An arginine juts from a helix near the start of Cys-tRNA(Pro)/Cys-tRNA(Cys) deacylase, beside an isoleucine and not far from a lysine-rich loop. This patch is the target of a helical minibinder of 79 residues. The structures and outcomes described here are all computed predictions, and none comes from a binding experiment.

The target sequence is: MNKKTNACRILDKQKVNYELREYAWSEDALDALHVAEETGNNPAQIFKTLVLTGDKTGNIVACIPANKTLHLKHLAKISGNKKCELIAVDTLEKLTGYIRGGCSPIGMKKLFPTFIDNSAESLDTILISAGKRGLQIELAPTDLKKVVRAEFAMITEE

The starting binder sequence is: GIQEIVAMFEQNVAELKTILAELKSGKMTNAEADKELKRVVIHFYELQKYPEVETSERASELIGEFLNLQMEIERVMAQ

Predicted complex (target, then binder):
Amino acid sequence: MNKKTNACRILDKQKVNYELREYAWSEDALDALHVAEETGNNPAQIFKTLVLTGDKTGNIVACIPANKTLHLKHLAKISGNKKCELIAVDTLEKLTGYIRGGCSPIGMKKLFPTFIDNSAESLDTILISAGKRGLQIELAPTDLKKVVRAEFAMITEE
Amino acid sequence: GIQEIVAMFEQNVAELKTILAELKSGKMTNAEADKELKRVVIHFYELQKYPEVETSERASELIGEFLNLQMEIERVMAQ
């Protein structure tokens, strides 16, 4: 039996349907675009998880397609902040319990307000980190929204 | 052993159920719940370090239950 991550254990307890997808990685190749190339998946279906600090609400989470750029001003507005900034990479593990290249929106050490780019709504499934390098979860975006109490919103630049 | 570790996870789950109930009834404030939750979460993450946990279906079930209870407590505190 393969090791389960905390993200998977949450999904199992909630009886959410998901699939696991393995991929090759190295220290030089941890980004979501590389994951898309290694798996042959459409970069628009692979969602990277970004953690930010908002000036009023503290930490917030954004899930956006691998081939898109976060719209910081719009994310700040919809999250109730005037400004938000990406956290320093060296603080990621302390805040979330996950390391770079293995950060899942599911099962962080604390529940943070979470926003999913609305492009997810047109996809049957999306891929997110399972919480460790080399492993992705494929699930329905509406199930992800429910599990992490997220909101769909336009949070990417066109 | 794994039997003792499972019993400790069961204890952690029971503690979170108590925190959630007392928070919802108003017997525990948000500040008190946050303090108690942090203490239990520290112990929970230490228990997960034991390698026996990785092969125990019962431990996996308890971990999932714990994490879901933690998320619910945090949602209630945020209201």
């Amino acid at each position: 039996m393969n090791k389960k991550t905390n993200a998977c254990r949450i999904l199992d307890k909630q009886k959410v349907n998901y699939e696991l997808r393995e991929y090759a990685w190295s220290e030089d190749a941890l980004d979501a675009l590389h994951v898309a190339e290694e798996t042959g998946n459409n970069p628009a279906q692979i969602f990277k998880t970004l953690v930010l600090t908002g000036d009023k609400t503290g930490n917030i989470v954004a899930c956006i397609p691998a081939n898109k750029t976060l719209h910081l001003k719009h994310l700040a507005k919809i999250s109730g902040n005037k400004k938000c900034e990406l956290i320093a990479v060296d603080t990621l593990e302390k805040l979330t319990g996950y390391i770079r290249g293995g950060c899942s929106p599911i099962g962080m050490k604390k529940l943070f307000p979470t926003f999913i780019d609305n492009s997810a709504e047109s996809l049957d499934t999306i891929l997110i980190s399972a919480g460790k390098r080399g492993l992705q979860i494929e699930l329905a975006p509406t199930d992800l929204k429910k599990v992490v109490r997220a909101e769909f919103a336009m949070i990417t630049e066109e | 052993g794994i039997q003792e570790i499972v019993a400790m996870f069961e204890q952690n789950v029971a503690e979170l159920k108590t925190i959630l109930a007392e928070l919802k009834s108003g017997k525990m404030t948000n500040a008190e719940a946050d303090k108690e939750l942090k203490r239990v979460v520290i112990h929970f993450y230490e228990l997960q370090k034991y390698p026996e946990v990785e092969t125990s279906e019962r431990a996996s079930e308890l971990i999932g239950e714990f994490l879901n209870l933690q998320m619910e407590i945090e949602r209630v505190m945020a209201q």

The binder's fourth helix lays Ile63, Leu67 and Met71 against the target helix bearing Asn6, Arg9 and Ile10, while its Gln70 and Glu74 meet the target loop from Lys109 to Leu111. Each variant is made from, and compared with, the best design so far, called the reference. All mutations are in the binder.

What happens when Glu54→Tyr/Met71→Tyr/Arg75→Gln are made together? The combination is predicted to be very damaging. In the reference, Glu54 forms a salt bridge with target Lys3, Met71 rests on target Ile10, and Arg75 lies against target Leu111 and Arg149. The variant cannot be placed reliably on the target, and no single mutation can be blamed.

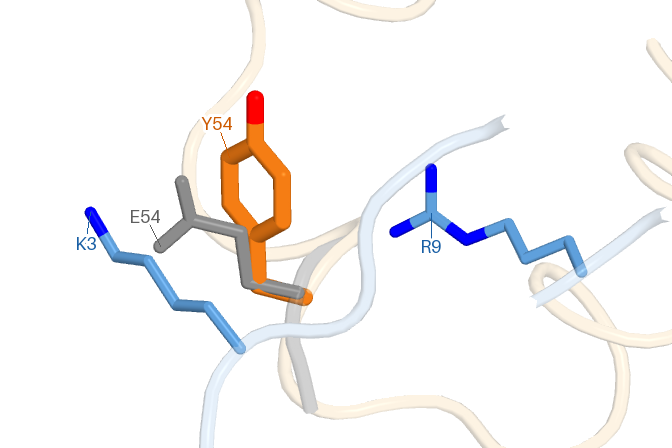
Glu54→Tyr is laid onto the reference pose near target Lys3 and Arg9, with the old side chain gray, the new one orange and target residues blue. Here and below, any dashes link polar atoms that lie close in one sampled model; the text follows the consensus of the predictions, so the two can differ.

Does Tyr45→Phe, in the second helix, make a difference? It is predicted to strengthen binding, and the variant becomes the reference. The ring keeps its contact with target Lys109 and adds Gly97, so it may settle against these loops more easily without its hydroxyl. The gain comes even though binder Glu65 leaves target Lys13 and binder Asn68 loses a hydrogen bond to target Gln14.

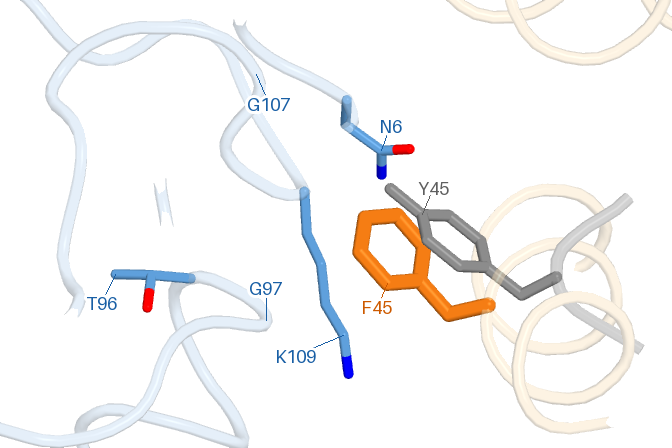
Tyr45→Phe is shown with target residues including Gly97 and Lys109.

What does Glu74→Asp do at the target loop? Predicted affinity is far lower. Glutamate lies against target Lys110 and Leu111, whereas the aspartate variant has no dependable binding position. The charge is unchanged, which suggests that reach matters here.

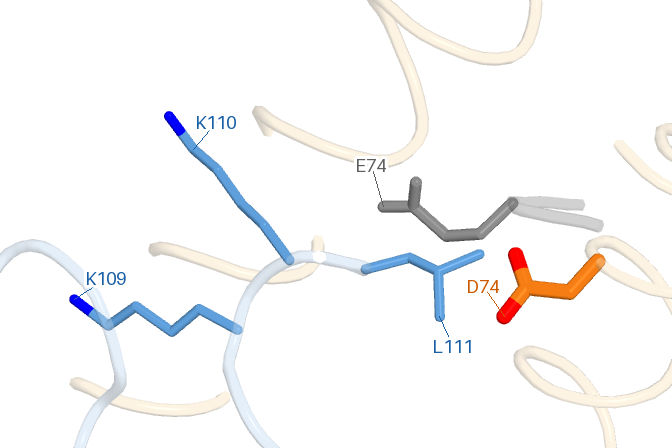
Glu74→Asp appears beside target Lys109, Lys110 and Leu111.

How does Gln48→Ser, in the second helix, fare? It is predicted to be harmful. Glutamine makes a hydrogen bond to target Asn6, and serine may be too short to replace it, although the variant's placement is too uncertain to show this.

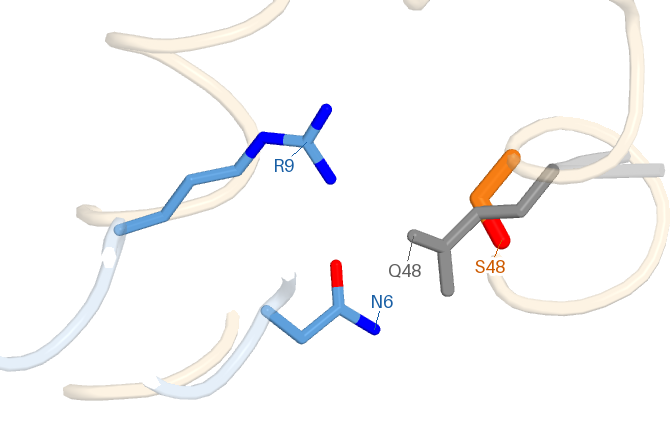
Gln48→Ser is drawn with target Asn6 and Arg9.

What if a charged side chain turns hydrophobic, as in Glu74→Leu? This is expected to reduce affinity. Leucine still touches target Leu111 but lets go of Lys110. Elsewhere, binder Met71 loses target Val147, while the contacts of binder Glu65 and Asn68 return. Taken with the aspartate result, this suggests that position 74 needs both length and a polar, acidic tip.

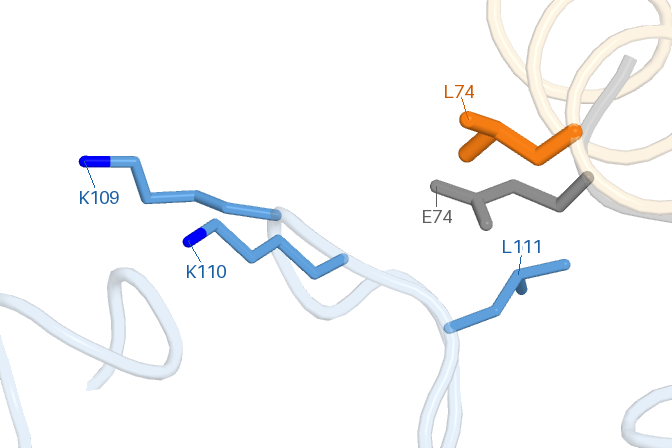
Glu74→Leu is shown against target Lys109, Lys110 and Leu111.

And what of Gln48→Leu? It is predicted to weaken binding greatly, and no convincing complex emerges. Leucine's side chain cannot hydrogen-bond to target Asn6, so bulk alone seems a poor substitute for glutamine's amide.

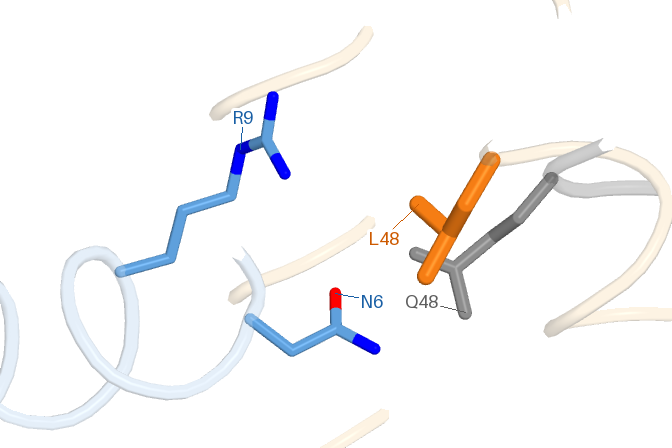
Gln48→Leu appears near target Asn6 and Arg9.

How does swapping isomers with Leu67→Ile turn out? The mutation is predicted to be highly damaging. Leu67 sits in the middle of the fourth helix's binding face, against target Asn6 and Ile10. Isoleucine branches closer to the backbone and probably fits this spot less well, though the variant gives no trustworthy structure to inspect.

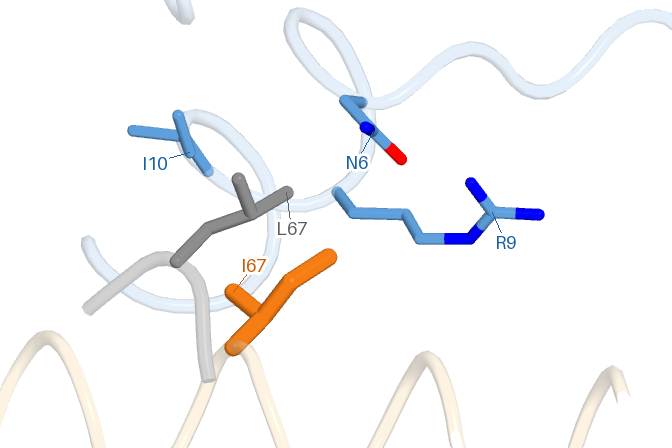
Leu67→Ile is drawn among target Asn6, Arg9 and Ile10.

What comes of adding a side chain with Gly64→Asp? Predicted affinity is much higher, and this variant takes over as the reference. Glycine only grazes target Arg9 and Lys13, whereas aspartate forms a salt bridge with Arg9. Binder Ser60 and Leu67 also gain contacts with that arginine, and binder Lys49 pairs with target Glu93, although contacts with target Val147 and Lys110 are lost. A polar partner for Arg9 is a likely reason for the gain, and replacing a flexible glycine may also steady the helix.

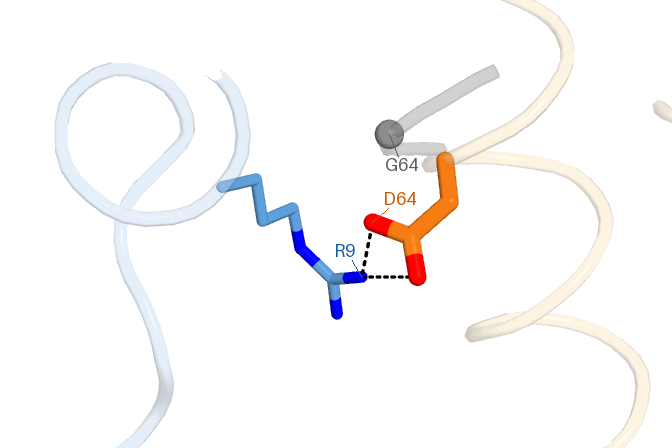
Gly64→Asp is shown with target Arg9.

One helical turn along, what does Asn68→Val bring? It is predicted to be helpful and is carried into the reference. Both side chains lean on target Lys13, and binder Asp64 now touches that lysine too. Valine may be a better match for the hydrocarbon stem beneath the lysine's charged tip.

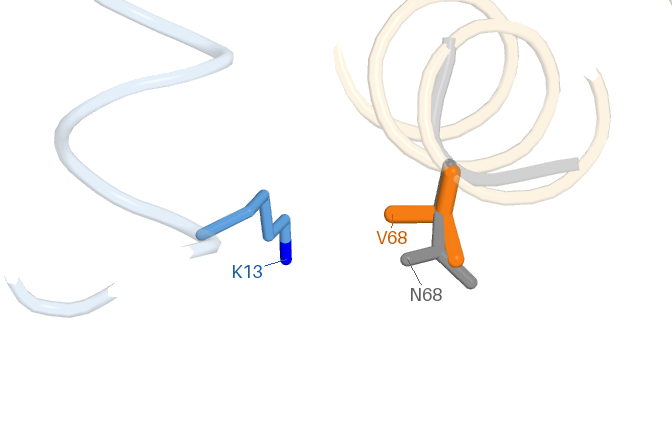
Asn68→Val appears next to target Lys13.

What is the effect of Gln48→Asn, which keeps the amide on a shorter stalk? It is expected to reduce affinity sharply. The hydrogen bond to target Asn6 gives way to a glancing contact. Serine, leucine and asparagine together suggest that this position needs a hydrogen-bonding group held at glutamine's length.

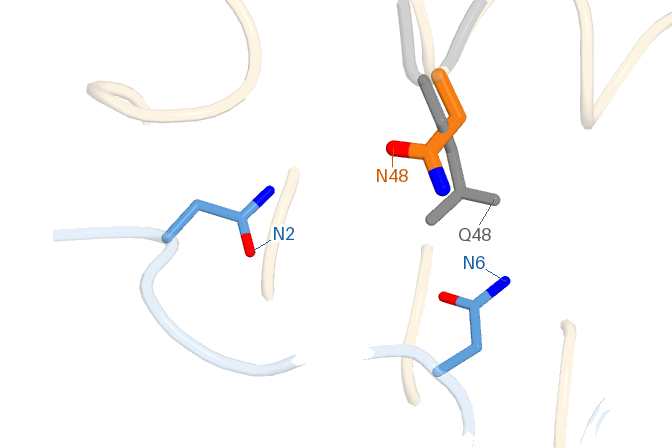
Gln48→Asn is drawn with target Asn2 and Asn6.

Does removing a charge with Glu61→Gln matter? It is predicted to be harmless but brings no gain, so the reference stands. Neither side chain keeps up a contact with the target from this spot on the fourth helix.

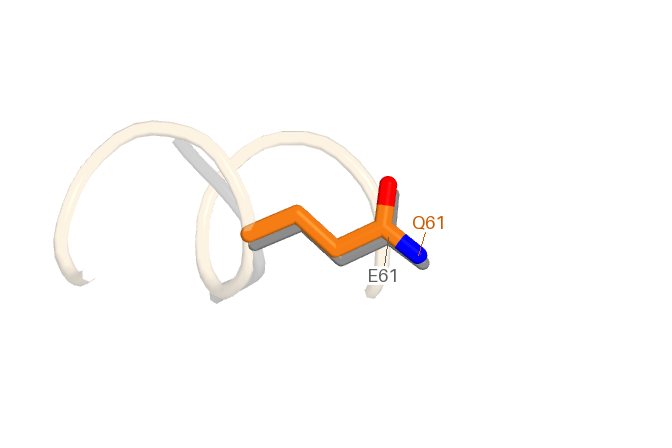
Glu61→Gln is shown with no target residue near enough to draw.

How does the interface respond to Met71→Gln? Predicted affinity is far lower. Glutamine still lies on target Ile10 and even adds a hydrogen bond to Gln14, so the contacts alone do not explain the loss. One possibility is that stripping water from an amide beside a hydrophobic residue costs more than the new bond repays.

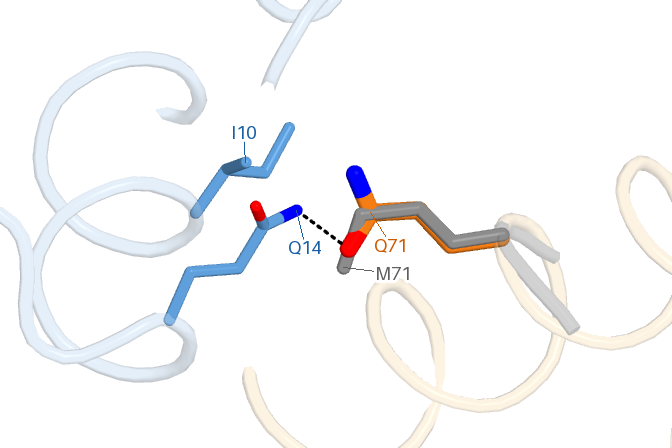
Met71→Gln appears with target Ile10 and Gln14.

What follows from Ile42→Asp/Phe66→Ile/Met71→Ile? The set is predicted to be advantageous, and all three mutations enter the reference. Asp42, in the second helix, makes a salt bridge with target Lys109 where isoleucine had no lasting contact. Ile71 preserves the hydrophobic contact with target Ile10, and position 66 has no regular target partner before or after. Binder Gln70 also gains a hydrogen bond to the backbone of target Met108. The salt bridge is a tempting explanation, but no variant separates it from the other changes.

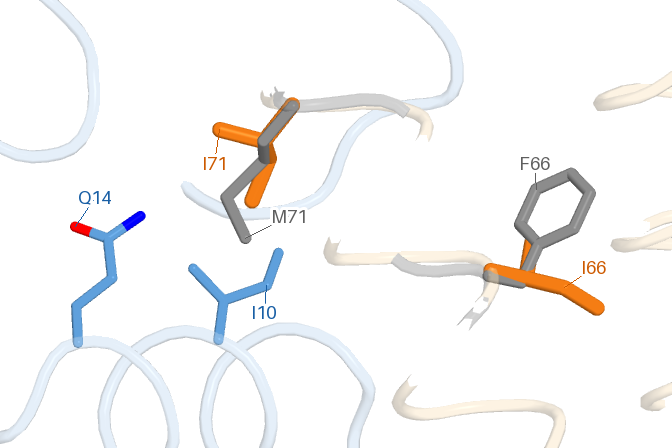
Met71→Ile and Phe66→Ile are shown with target Ile10 and Gln14.

Where does rearranging charges with Asp34→Gln/Val41→Glu/Asp64→Lys lead? It is predicted to weaken binding severely, leaving the binder's position unresolved. In the reference, Asp34 pairs with target Lys110, Val41 rests against target Lys109, and Asp64 engages target Arg9 and Lys13. A lysine at 64 could be repelled by those last two, but its share of the loss is unknown.

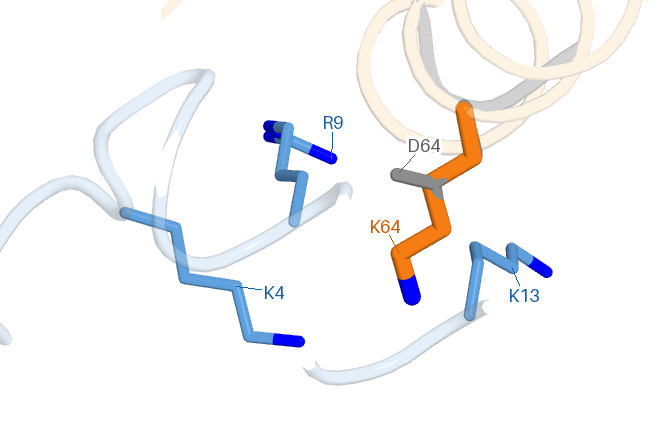
Asp64→Lys is laid onto the reference pose near target Lys4, Arg9 and Lys13.

What about Leu67→Ala, which brings in a small residue that favors helices? It is predicted to be very harmful. Leucine now spans target Asn6, Arg9 and Ile10, and alanine holds on to none of them. The hydrogen bond from binder Gln48 to target Asn6 disappears as well. Alongside the isoleucine variant, this suggests that both the size and the shape of leucine count.

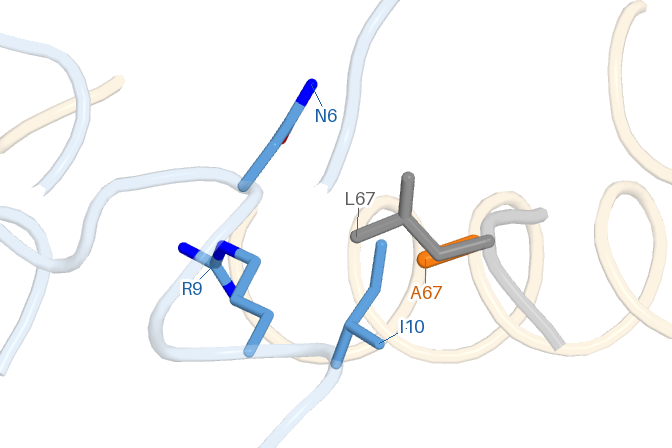
Leu67→Ala is drawn with target Asn6, Arg9 and Ile10.

How do Lys49→Glu/Gln70→Gly/Glu74→Leu act together? They are expected to reduce affinity greatly. Position 49 trades its salt bridge with target Glu93 for a close approach of two negative charges. Glycine loses Gln70's hydrogen bonds to the backbone of target Met108 and Lys109, and Leu74 touches target Leu111 without bonding to its backbone. The whole binder also shifts. Glu74→Leu alone is predicted to be harmful in an earlier reference, but any of the three could contribute here.

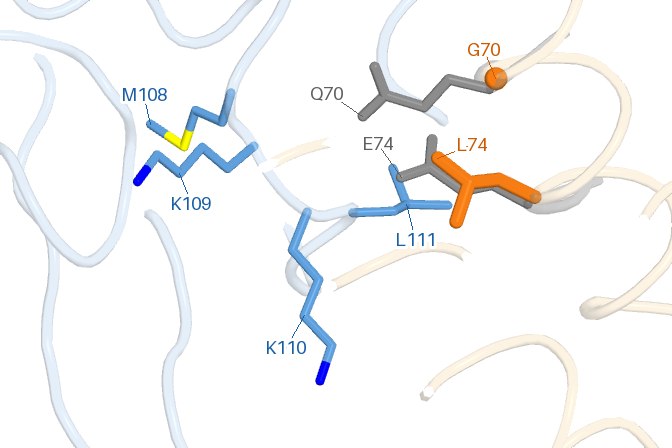
Glu74→Leu and Gln70→Gly appear along the target loop from Met108 to Leu111.

What does Asp64→Ser change? It is predicted to be tolerated, with about the same affinity, and the reference keeps aspartate. Serine replaces the salt bridge to target Arg9 with a hydrogen bond and gives up the contact with target Lys13. A polar partner for the arginine therefore seems sufficient, even without a negative charge.

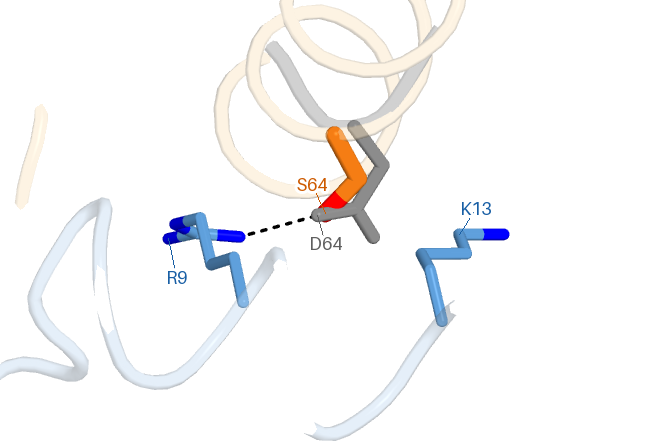
Asp64→Ser is shown beside target Arg9 and Lys13.

And the opposite exchange one turn away, Ser60→Asp? Predicted affinity is essentially unchanged, so serine stays. Ser60 hydrogen-bonds to target Arg9, while aspartate keeps a backbone hydrogen bond and forms salt bridges with target Arg9 and Lys3. Exposed ion pairs compete with water, which may be why these add so little.

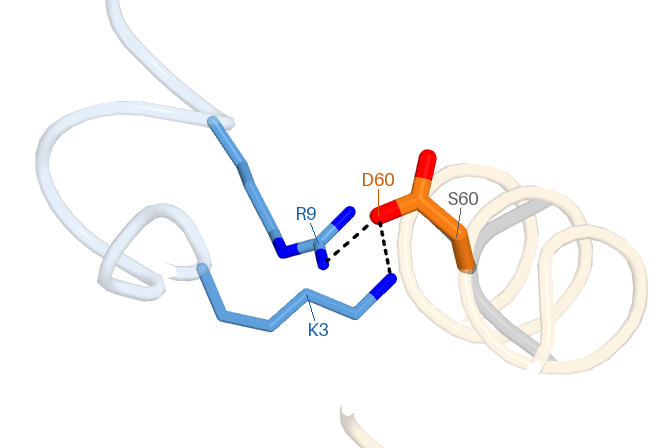
Ser60→Asp is drawn with target Lys3 and Arg9.

The best design overall carries Ile42→Asp/Tyr45→Phe/Gly64→Asp/Phe66→Ile/Asn68→Val/Met71→Ile. Its predicted affinity is far higher than that of the starting binder, and its interface is modelled with confidence.

Its sequence is: GIQEIVAMFEQNVAELKTILAELKSGKMTNAEADKELKRVVDHFFELQKYPEVETSERASELIDEILVLQIEIERVMAQ

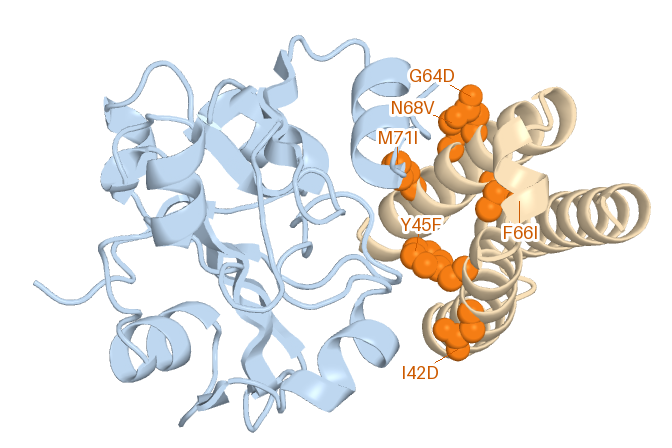
The whole final complex is shown with the target pale blue, the binder pale orange and the side chains that differ from the start as orange spheres.

Against the target helix, the predictions favor a hydrophobic center with polar partners around it. That means leucine at binder position 67, a nonpolar side chain such as isoleucine or methionine at 71 over target Ile10, and valine at 68 along target Lys13. Target Arg9 is well served by aspartate or serine at binder positions 60 and 64, and target Asn6 by the full reach of binder Gln48.

At the target loops, the predictions favor phenylalanine at binder position 45 and glutamate at 74. The best design also uses Gln70 to hydrogen-bond to the loop backbone, and Asp34, Asp42 and Lys49 to pair with target Lys110, Lys109 and Glu93, respectively, though these positions are only ever changed in combinations. The changes to avoid, by these predictions, are shortening Gln48 or Glu74 or making them hydrophobic, shrinking or rebranching Leu67, putting a polar amide at 71 and, less certainly, bringing new like charges up to the target's charged side chains.